Q: The target is an aspartate/glutamate racemase family protein from Maribacter, possibly just one domain of it.

Target sequence: MTRVGVLGTTGTILAKVYPEVLSKYGIEVIQPSEDIQDLFVHPSIYDTRYGIKAFSNPVHQKAKENLSMAATYLSRKGAQAVILGCTEIPLAIQYEKIENSLIIDATTVLASALIRESKKMEQLV

Starting nanobody sequence: DVQLVESGGGLVQPGGSLRLSCAYSGSFTRIFALDWYRQAPGKERELVAGIWRFFSDDADSTNYADSVKGRFTISRDSAKNTVYLQMNSLKPEDTAVYYCNALVYEGGYARRYWGQGTQVTVSS

Folding the sequences together gives this model.
């Protein structure tokens, strides 16, 4: 797996959090274009009429559909997996695949990296 | 709303060819993607081929499932509001119901619309 997409908050995307971390492991990160982030991802989290922060039990259908489209965008841009990079998005995306791409919870990615770093530290001792 | 109507399915021998057509109509601001999916008995629906163009893209792009690369070709005729799937070198494994799908942008909302499907059977 050499190319992954990331769905996250606009702050996370602009700070390049996932590219900074994943580049250490030879993984290219594909992020939403500005228009996809601004029209489909950001409002699905934050819009007061339908965003997940306002409506999470159940999540509004508009948020689900718009986030699914953003995941499709990343898949079409070559992502082999799409990382759900904030705690809200897994509420809207509860399936394990989109087209030919895996859906991966950010907690799983972090846990795997921490286990690997822990094993490196054990080897040095 | 967007309506999609598939045609061109049928029975064909292994090694044969078929051309599927999907006519789309209705109201929309923009179509982001026109896709062919298929579903074989007892299996999940899978993407076969797509033709797509997002906001800042300069031209249409295409993608294909690995199992059909080199054998199937997706194309569109925008003047006729039709997308095609040319299927060559057909195999029994290609037997499925084939569905046309549109990913449509309208009113700040991205939605998928499905056709009713057309049966393709590859059998000797």
């Amino acid at each position: 797996m050499t190319r992954v997409g990331v769905l996250g908050t606009t702050g996370t995307i602009l700070a390049k959090v996932y590219p900074e971390v994943l580049s250490k492991y030879g993984i290219e990160v594909i992020q939403p274009s500005e228009d996809i982030q601004d029209l489909f991802v950001h409002p699905s989290i934050y819009d007061t009429r339908y965003g997940i922060k306002a409506f999470s039990n159940p999540v509004h259908q508009k948020a689900k559909e718009n986030l699914s489209m953003a995941a499709t965008y990343l898949s079409r841009k070559g992502a082999q997996a799409v990382i759900l990079g904030c705690t809200e998005i897994p509420l809207a995306i509860q399936y394990e695949k989109i087209e030919n791409s895996l859906i991966i919870d950010a907690t799983t990615v972090l846990a795997s990296a921490l286990i690997r770093e822990s094993k490196k530290m054990e080897q040095l001792v | 709303d967007v309506q999609l109507v598939e045609s061109g399915g049928g029975l064909v021998q292994p090694g044969g060819s078929l051309r599927l057509s999907c006519a789309y109509s209705g109201s929309f601001t923009r179509i982001f993607a026109l896709d062919w999916y298929r579903q074989a008995p007892g299996k999940e629906r899978e993407l076969v081929a797509g033709i797509w163009r997002f906001f800042s893209d300069d031209a249409d792009s295409t993608n294909y499932a690995d199992s059909v690369k080199g054998r199937f070709t997706i194309s569109r005729d925008s003047a006729k509001n039709t997308v095609y799937l040319q299927m060559n070198s057909l195999k029994p494994e290609d037997t499925a119901v084939y569905y046309c799908n549109a990913l449509v942008y309208e009113g700040g909302y991205a939605r998928r619309y499905w056709g009713q499907g057309t049966q393709v059977t590859v059998s000797s």

A: Every structure and binding outcome here comes from prediction, and none from measurement.

Q: Numbering each chain sequentially, the first candidate makes the nanobody replacements F32L in CDR1 and F54E in CDR2. F32 rests against the target's F40 and M69, and F54 against its Y73. What happens?

A: The modelled interaction gets weaker, so the starting design remains the baseline. L32 keeps M69 but loses F40, while E54 only grazes the target. The binder's W52 shifts from the target's R76 to M69 and Y73, and its D57 loses a salt bridge to K77. A charged glutamate is probably a poor substitute for a ring against Y73, though either replacement could contribute.

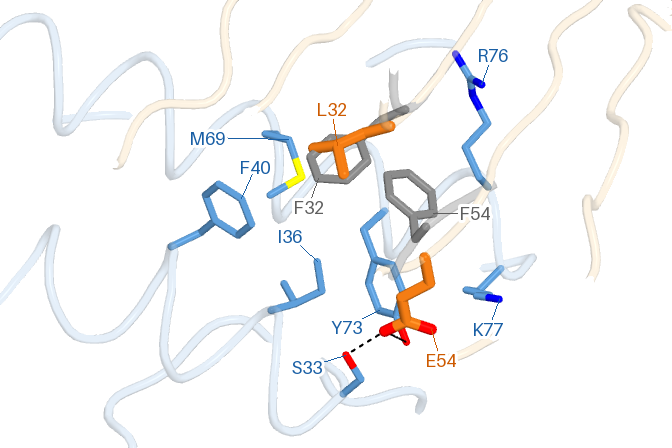
F54E and F32L near the target's F40, M69 and Y73, with old side chains in gray, new ones in orange and target residues in blue. In every panel, a dashed line is a polar contact in that particular model; the text counts only contacts that most of the models share.

Q: What about D35E in CDR1 with D57E in CDR2? The binder's D35 forms a salt bridge with the target's R76, close to the negative E99, and D57 pairs with the target's K77.

A: This candidate scores far below the baseline and has no reliable predicted pose. Both replacements keep the charge and add one carbon. That extra reach might misplace an acid between R76 and E99, but there are no contacts to confirm it.

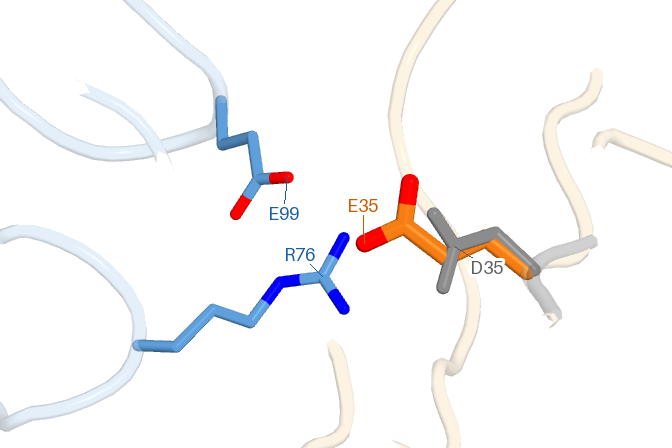
D35E laid onto the earlier design's pose, with the target's R76 and E99.

Q: Next come F32Y and, in CDR3, L103Q. Both original residues touch the target's M69, and F32 also meets F40.

A: The predicted effect is strongly negative, and the nanobody cannot be placed with confidence. Each replacement brings a polar group toward a greasy patch, where it may give up water without finding a partner. Their separate effects are unknown.

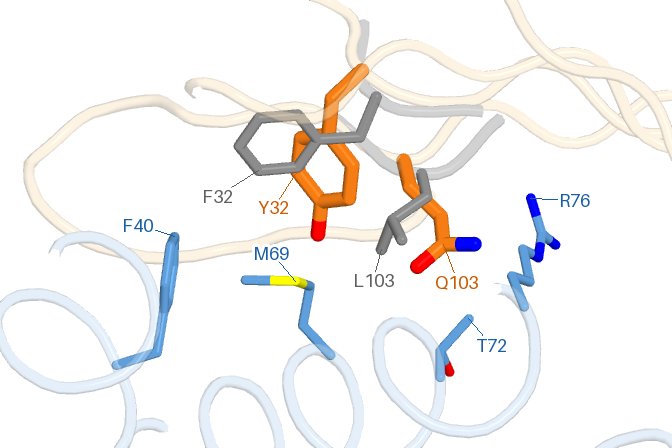
F32Y and L103Q with the target's F40, M69, T72 and R76.

Q: Suppose F32L is paired with Y109E. F32 lies on the target's F40 and M69, while Y109, in CDR3, lies along its K62 and E65.

A: That is far inferior by the score, with no dependable pose. A tyrosine can cover the carbon stems of charged side chains. Glutamate offers less surface and could be repelled by E65, although F32L may share the responsibility.

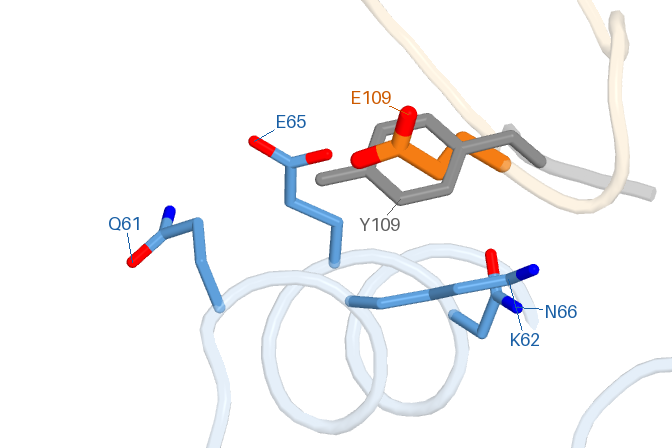
Y109E with the target's Q61, K62, E65 and N66.

Q: And Y109K with R111K, both in CDR3? Y109 contacts the target's K62 and E65, and R111 has a salt bridge to that same E65.

A: The candidate scores below the baseline. K109 lies against E65 and forms its own salt bridge there, but leaves K62, and K111 holds no steady contact. The binder's F54 picks up the target's M69. Moving the salt bridge apparently does not make up for losing the tyrosine ring and the arginine together.

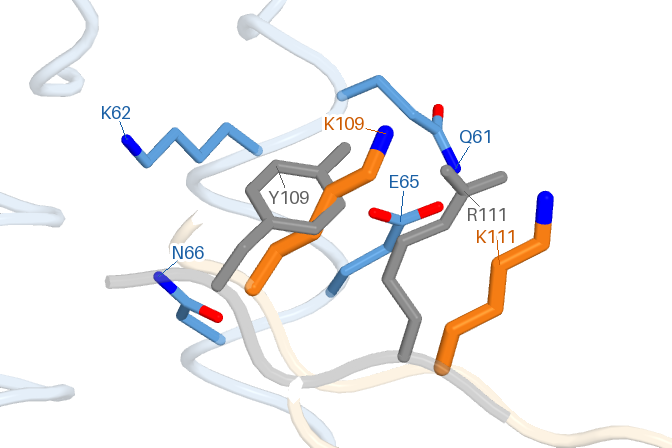
Y109K and R111K with the target's K62, E65 and N66.

Q: How does F32L fare with F54Y? The two phenylalanines cover the target's F40 and M69, and its Y73, respectively.

A: The modelled interaction gets much weaker, and no trustworthy pose emerges. Tyrosine adds only a hydroxyl, so the space around position 54 may be tight or unsuited to polar groups. With F32L also present, that remains a guess.

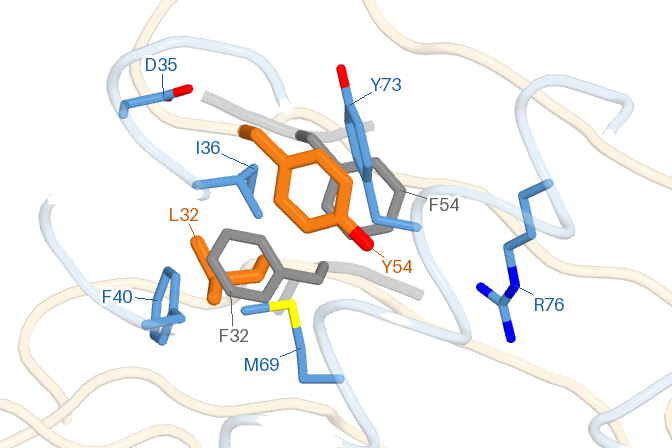
F54Y and F32L with the target's I36, F40, M69 and Y73.

Q: Another candidate combines D57E with L103K. D57 pairs with the target's K77, and L103 sits on its M69.

A: The predicted effect is positive, and this becomes the baseline. E57 keeps the K77 salt bridge. K103 lies across M69 and T72, presumably using its long carbon stem, despite the nearby positive charge of the target's R76.

CDR3 also rearranges. The binder's R112 moves away from R76, takes over the E65 salt bridge from R111 and hydrogen bonds to the target's S68, while G108 loses a backbone hydrogen bond to N66. The gain may owe something to that rearrangement. Since E57 is tolerated here, D35E looks the likelier cause of the earlier setback with the two acids.

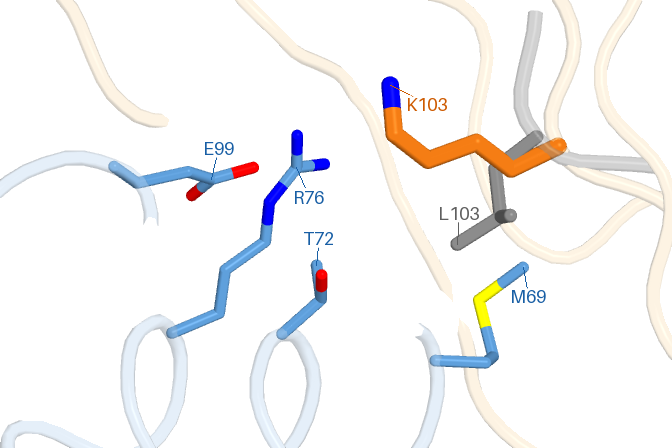
L103K with the target's M69, T72, R76 and E99.

Q: From that baseline, what do F32R and F55L do? F32 touches the target's F40 and M69, and F55, in CDR2, spans the target's D35, I36, L39 and F40.

A: They score far below it, leaving the pose uncertain. Arginine puts a charge at a hydrophobic patch, and leucine offers less surface than phenylalanine. Either could matter, though burying a charge is generally costly.

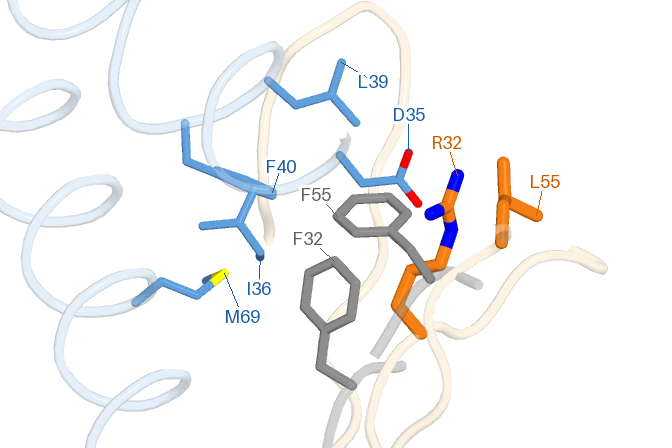
F55L and F32R with the target's I36, L39, F40 and M69.

Q: Consider K103N with R112K. K103 lies on the target's M69 and T72, and R112 bonds to its E65 and S68.

A: The result is inferior by the score. N103 keeps M69 but not T72, and K112 loses both polar links, merely brushing M69. Elsewhere, new backbone hydrogen bonds form with the target's D35 and L39, while some packing on I36 and F40 disappears. Lysine lacks arginine's broad, branched tip, which may be what lets R112 hold E65 and S68 at once.

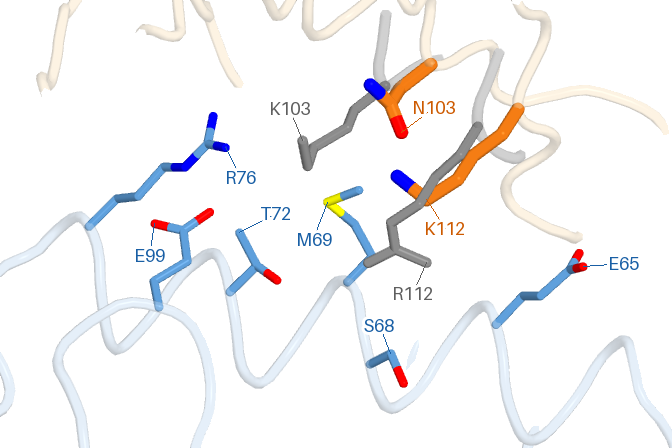
K103N and R112K with the target's E65, S68, M69 and T72.

Q: What if R112K comes with K103L, restoring the original leucine? Again, K103 starts on the target's M69 and T72, and R112 on its E65 and S68.

A: Here too the modelled interaction gets weaker. L103 touches M69, and K112 finds no lasting partner. Earlier contacts return, including the binder's R111 with E65 and G108 with N66, but evidently do not compensate. The shared R112K points toward arginine being useful, although both candidates also give up K103.

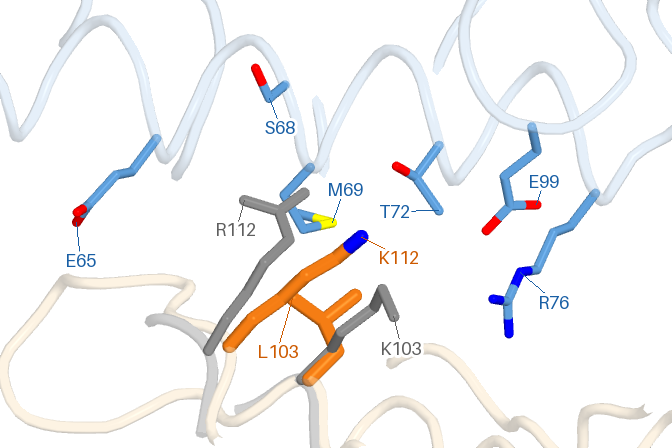
K103L and R112K with the target's E65, S68, M69 and T72.

Q: Now take F54Y and F55M together. In the baseline, F54 meets the target's M69 and Y73, and F55 its D35, I36, L39 and F40.

A: The predicted effect is large and negative. Y54 keeps Y73 but trades M69 for I36. M55 retains the target's D35 and L39 while losing I36 and F40, and the binder's S56 gains a backbone hydrogen bond to that D35. Reduced cover of the hydrophobic patch is a possible cause. Both candidates with F54Y have fared badly, which casts suspicion on the hydroxyl without isolating it.

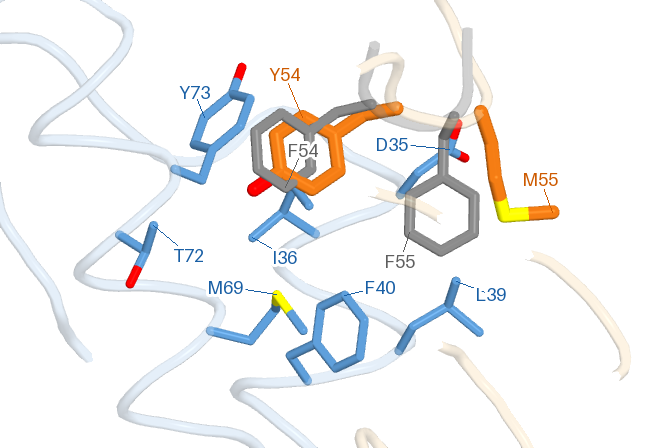
F55M and F54Y with the target's I36, L39, F40, M69 and Y73.

Q: What follows from F55Q and E57T? F55 covers the target's D35, I36, L39 and F40, and E57 makes the salt bridge to its K77.

A: The candidate scores about level with the baseline, which stays in place. Q55 only skims the target's S33 and D35, and T57 has no stable contact. The contacts do not explain why losing so much costs so little. The result suggests that neither the ring nor the salt bridge is essential, and that the large drops alongside F55L and F55M may owe more to their partner replacements.

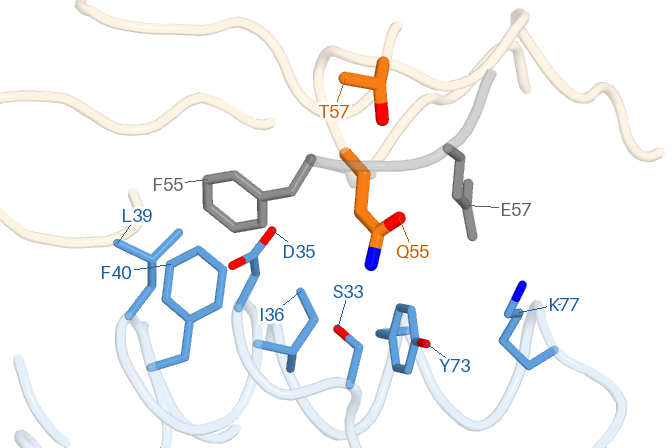
F55Q and E57T with the target's S33, D35, L39, F40 and K77.

Q: How about A33I in CDR1 and Y105L in CDR3? A33 hardly reaches the target's R76, and Y105 rests on its F40.

A: This pair is superior by the score and is carried forward as the baseline. I33 packs against R76, and L105 reaches both L39 and F40, though the binder's F55 lets go of F40 and K103 of M69. Isoleucine plausibly fills space beside the arginine's stem, while leucine suits the hydrophobic pair. Which contributes more is unresolved.

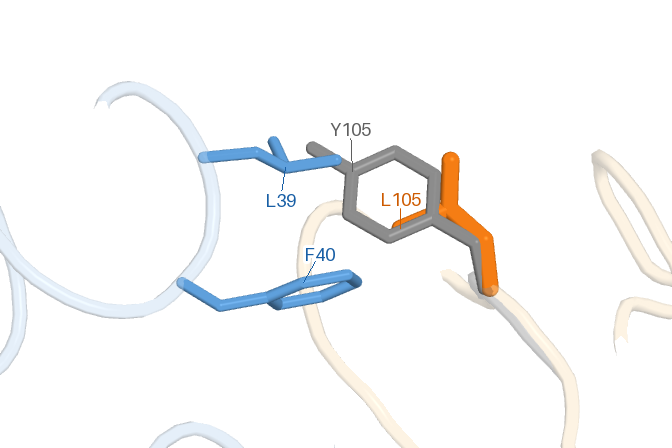
Y105L with the target's L39 and F40.

Q: What is the effect of F54L with Y109L? At this point F54 lies against the target's Y73, and Y109 against its K62.

A: The modelled interaction becomes far weaker, with no convincing pose. Both replacements exchange a flat ring for a shorter, branched side chain. That fits a preference for the original aromatics, though one loss alone could account for it.

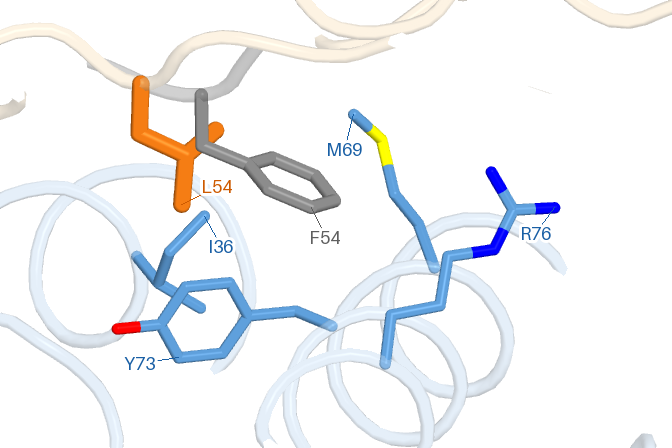
F54L with the target's I36, M69, Y73 and R76.

Q: And F32L with G108N? F32 sits on the target's F40 and M69, while G108, in CDR3, makes only glancing contact with its L39.

A: The candidate scores above the baseline and replaces it. L32 keeps both F40 and M69. N108 hydrogen bonds to K62 and makes a backbone hydrogen bond to N66. Packing also returns between the binder's F55 and the target's F40, K103 and M69, and Y109 and E65.

Asparagine's polar side chain may help anchor the loop, but its effect is not isolated. Leucine evidently can work at position 32, so the earlier losses involving F32L may reflect its partners or the different baseline.

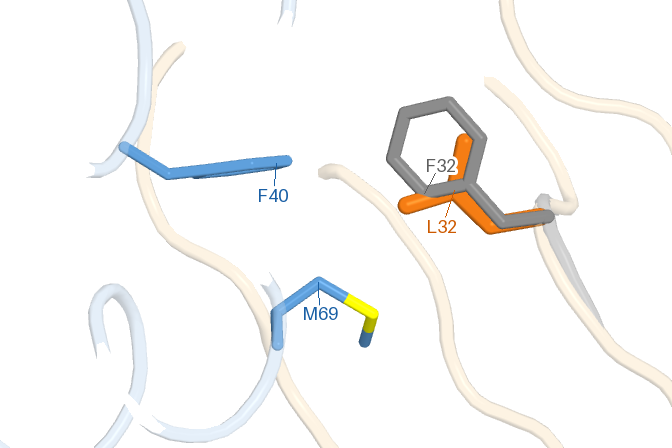
F32L with the target's F40 and M69.

Q: Which design comes out best overall?

A: That last candidate, which carries F32L, A33I, D57E, L103K, Y105L and G108N. It scores far above the start, and its interface is predicted with confidence.

Final sequence: DVQLVESGGGLVQPGGSLRLSCAYSGSFTRILILDWYRQAPGKERELVAGIWRFFSEDADSTNYADSVKGRFTISRDSAKNTVYLQMNSLKPEDTAVYYCNAKVLEGNYARRYWGQGTQVTVSS

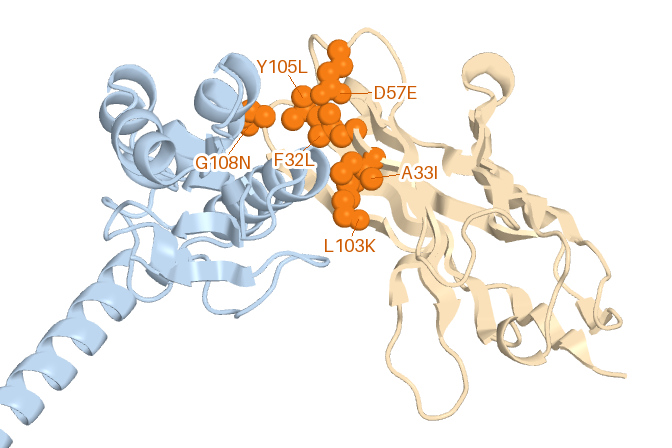
The whole final complex, with the target in pale blue, the binder in pale orange and side chains that differ from the start as orange spheres.

Q: What does this target want from a binder?

A: The predictions favor hydrophobic cover of the target's helical patch at L39, F40, M69 and Y73. The binder supplies it with leucines at 32 and 105, A110, and phenylalanine at 54, with F55 apparently more dispensable. Around the target's R76, they favor packing from I33 and W52 and a short acid at binder position 35, while the salt bridge from 57 to K77 seems optional.

At the polar edge, the favored arrangement has the binder's N108 bonding to K62 and N66, Y109 lying along K62 and E65, and R112 holding E65 and S68. Lysine at 103 offers a long stem against M69.

The predictions disfavor candidates with polar or charged groups at 32, glutamate at 35, lysine at 112, or the tested substitutes for F54 and Y109. Because the replacements all come in pairs, each single-position preference remains an inference.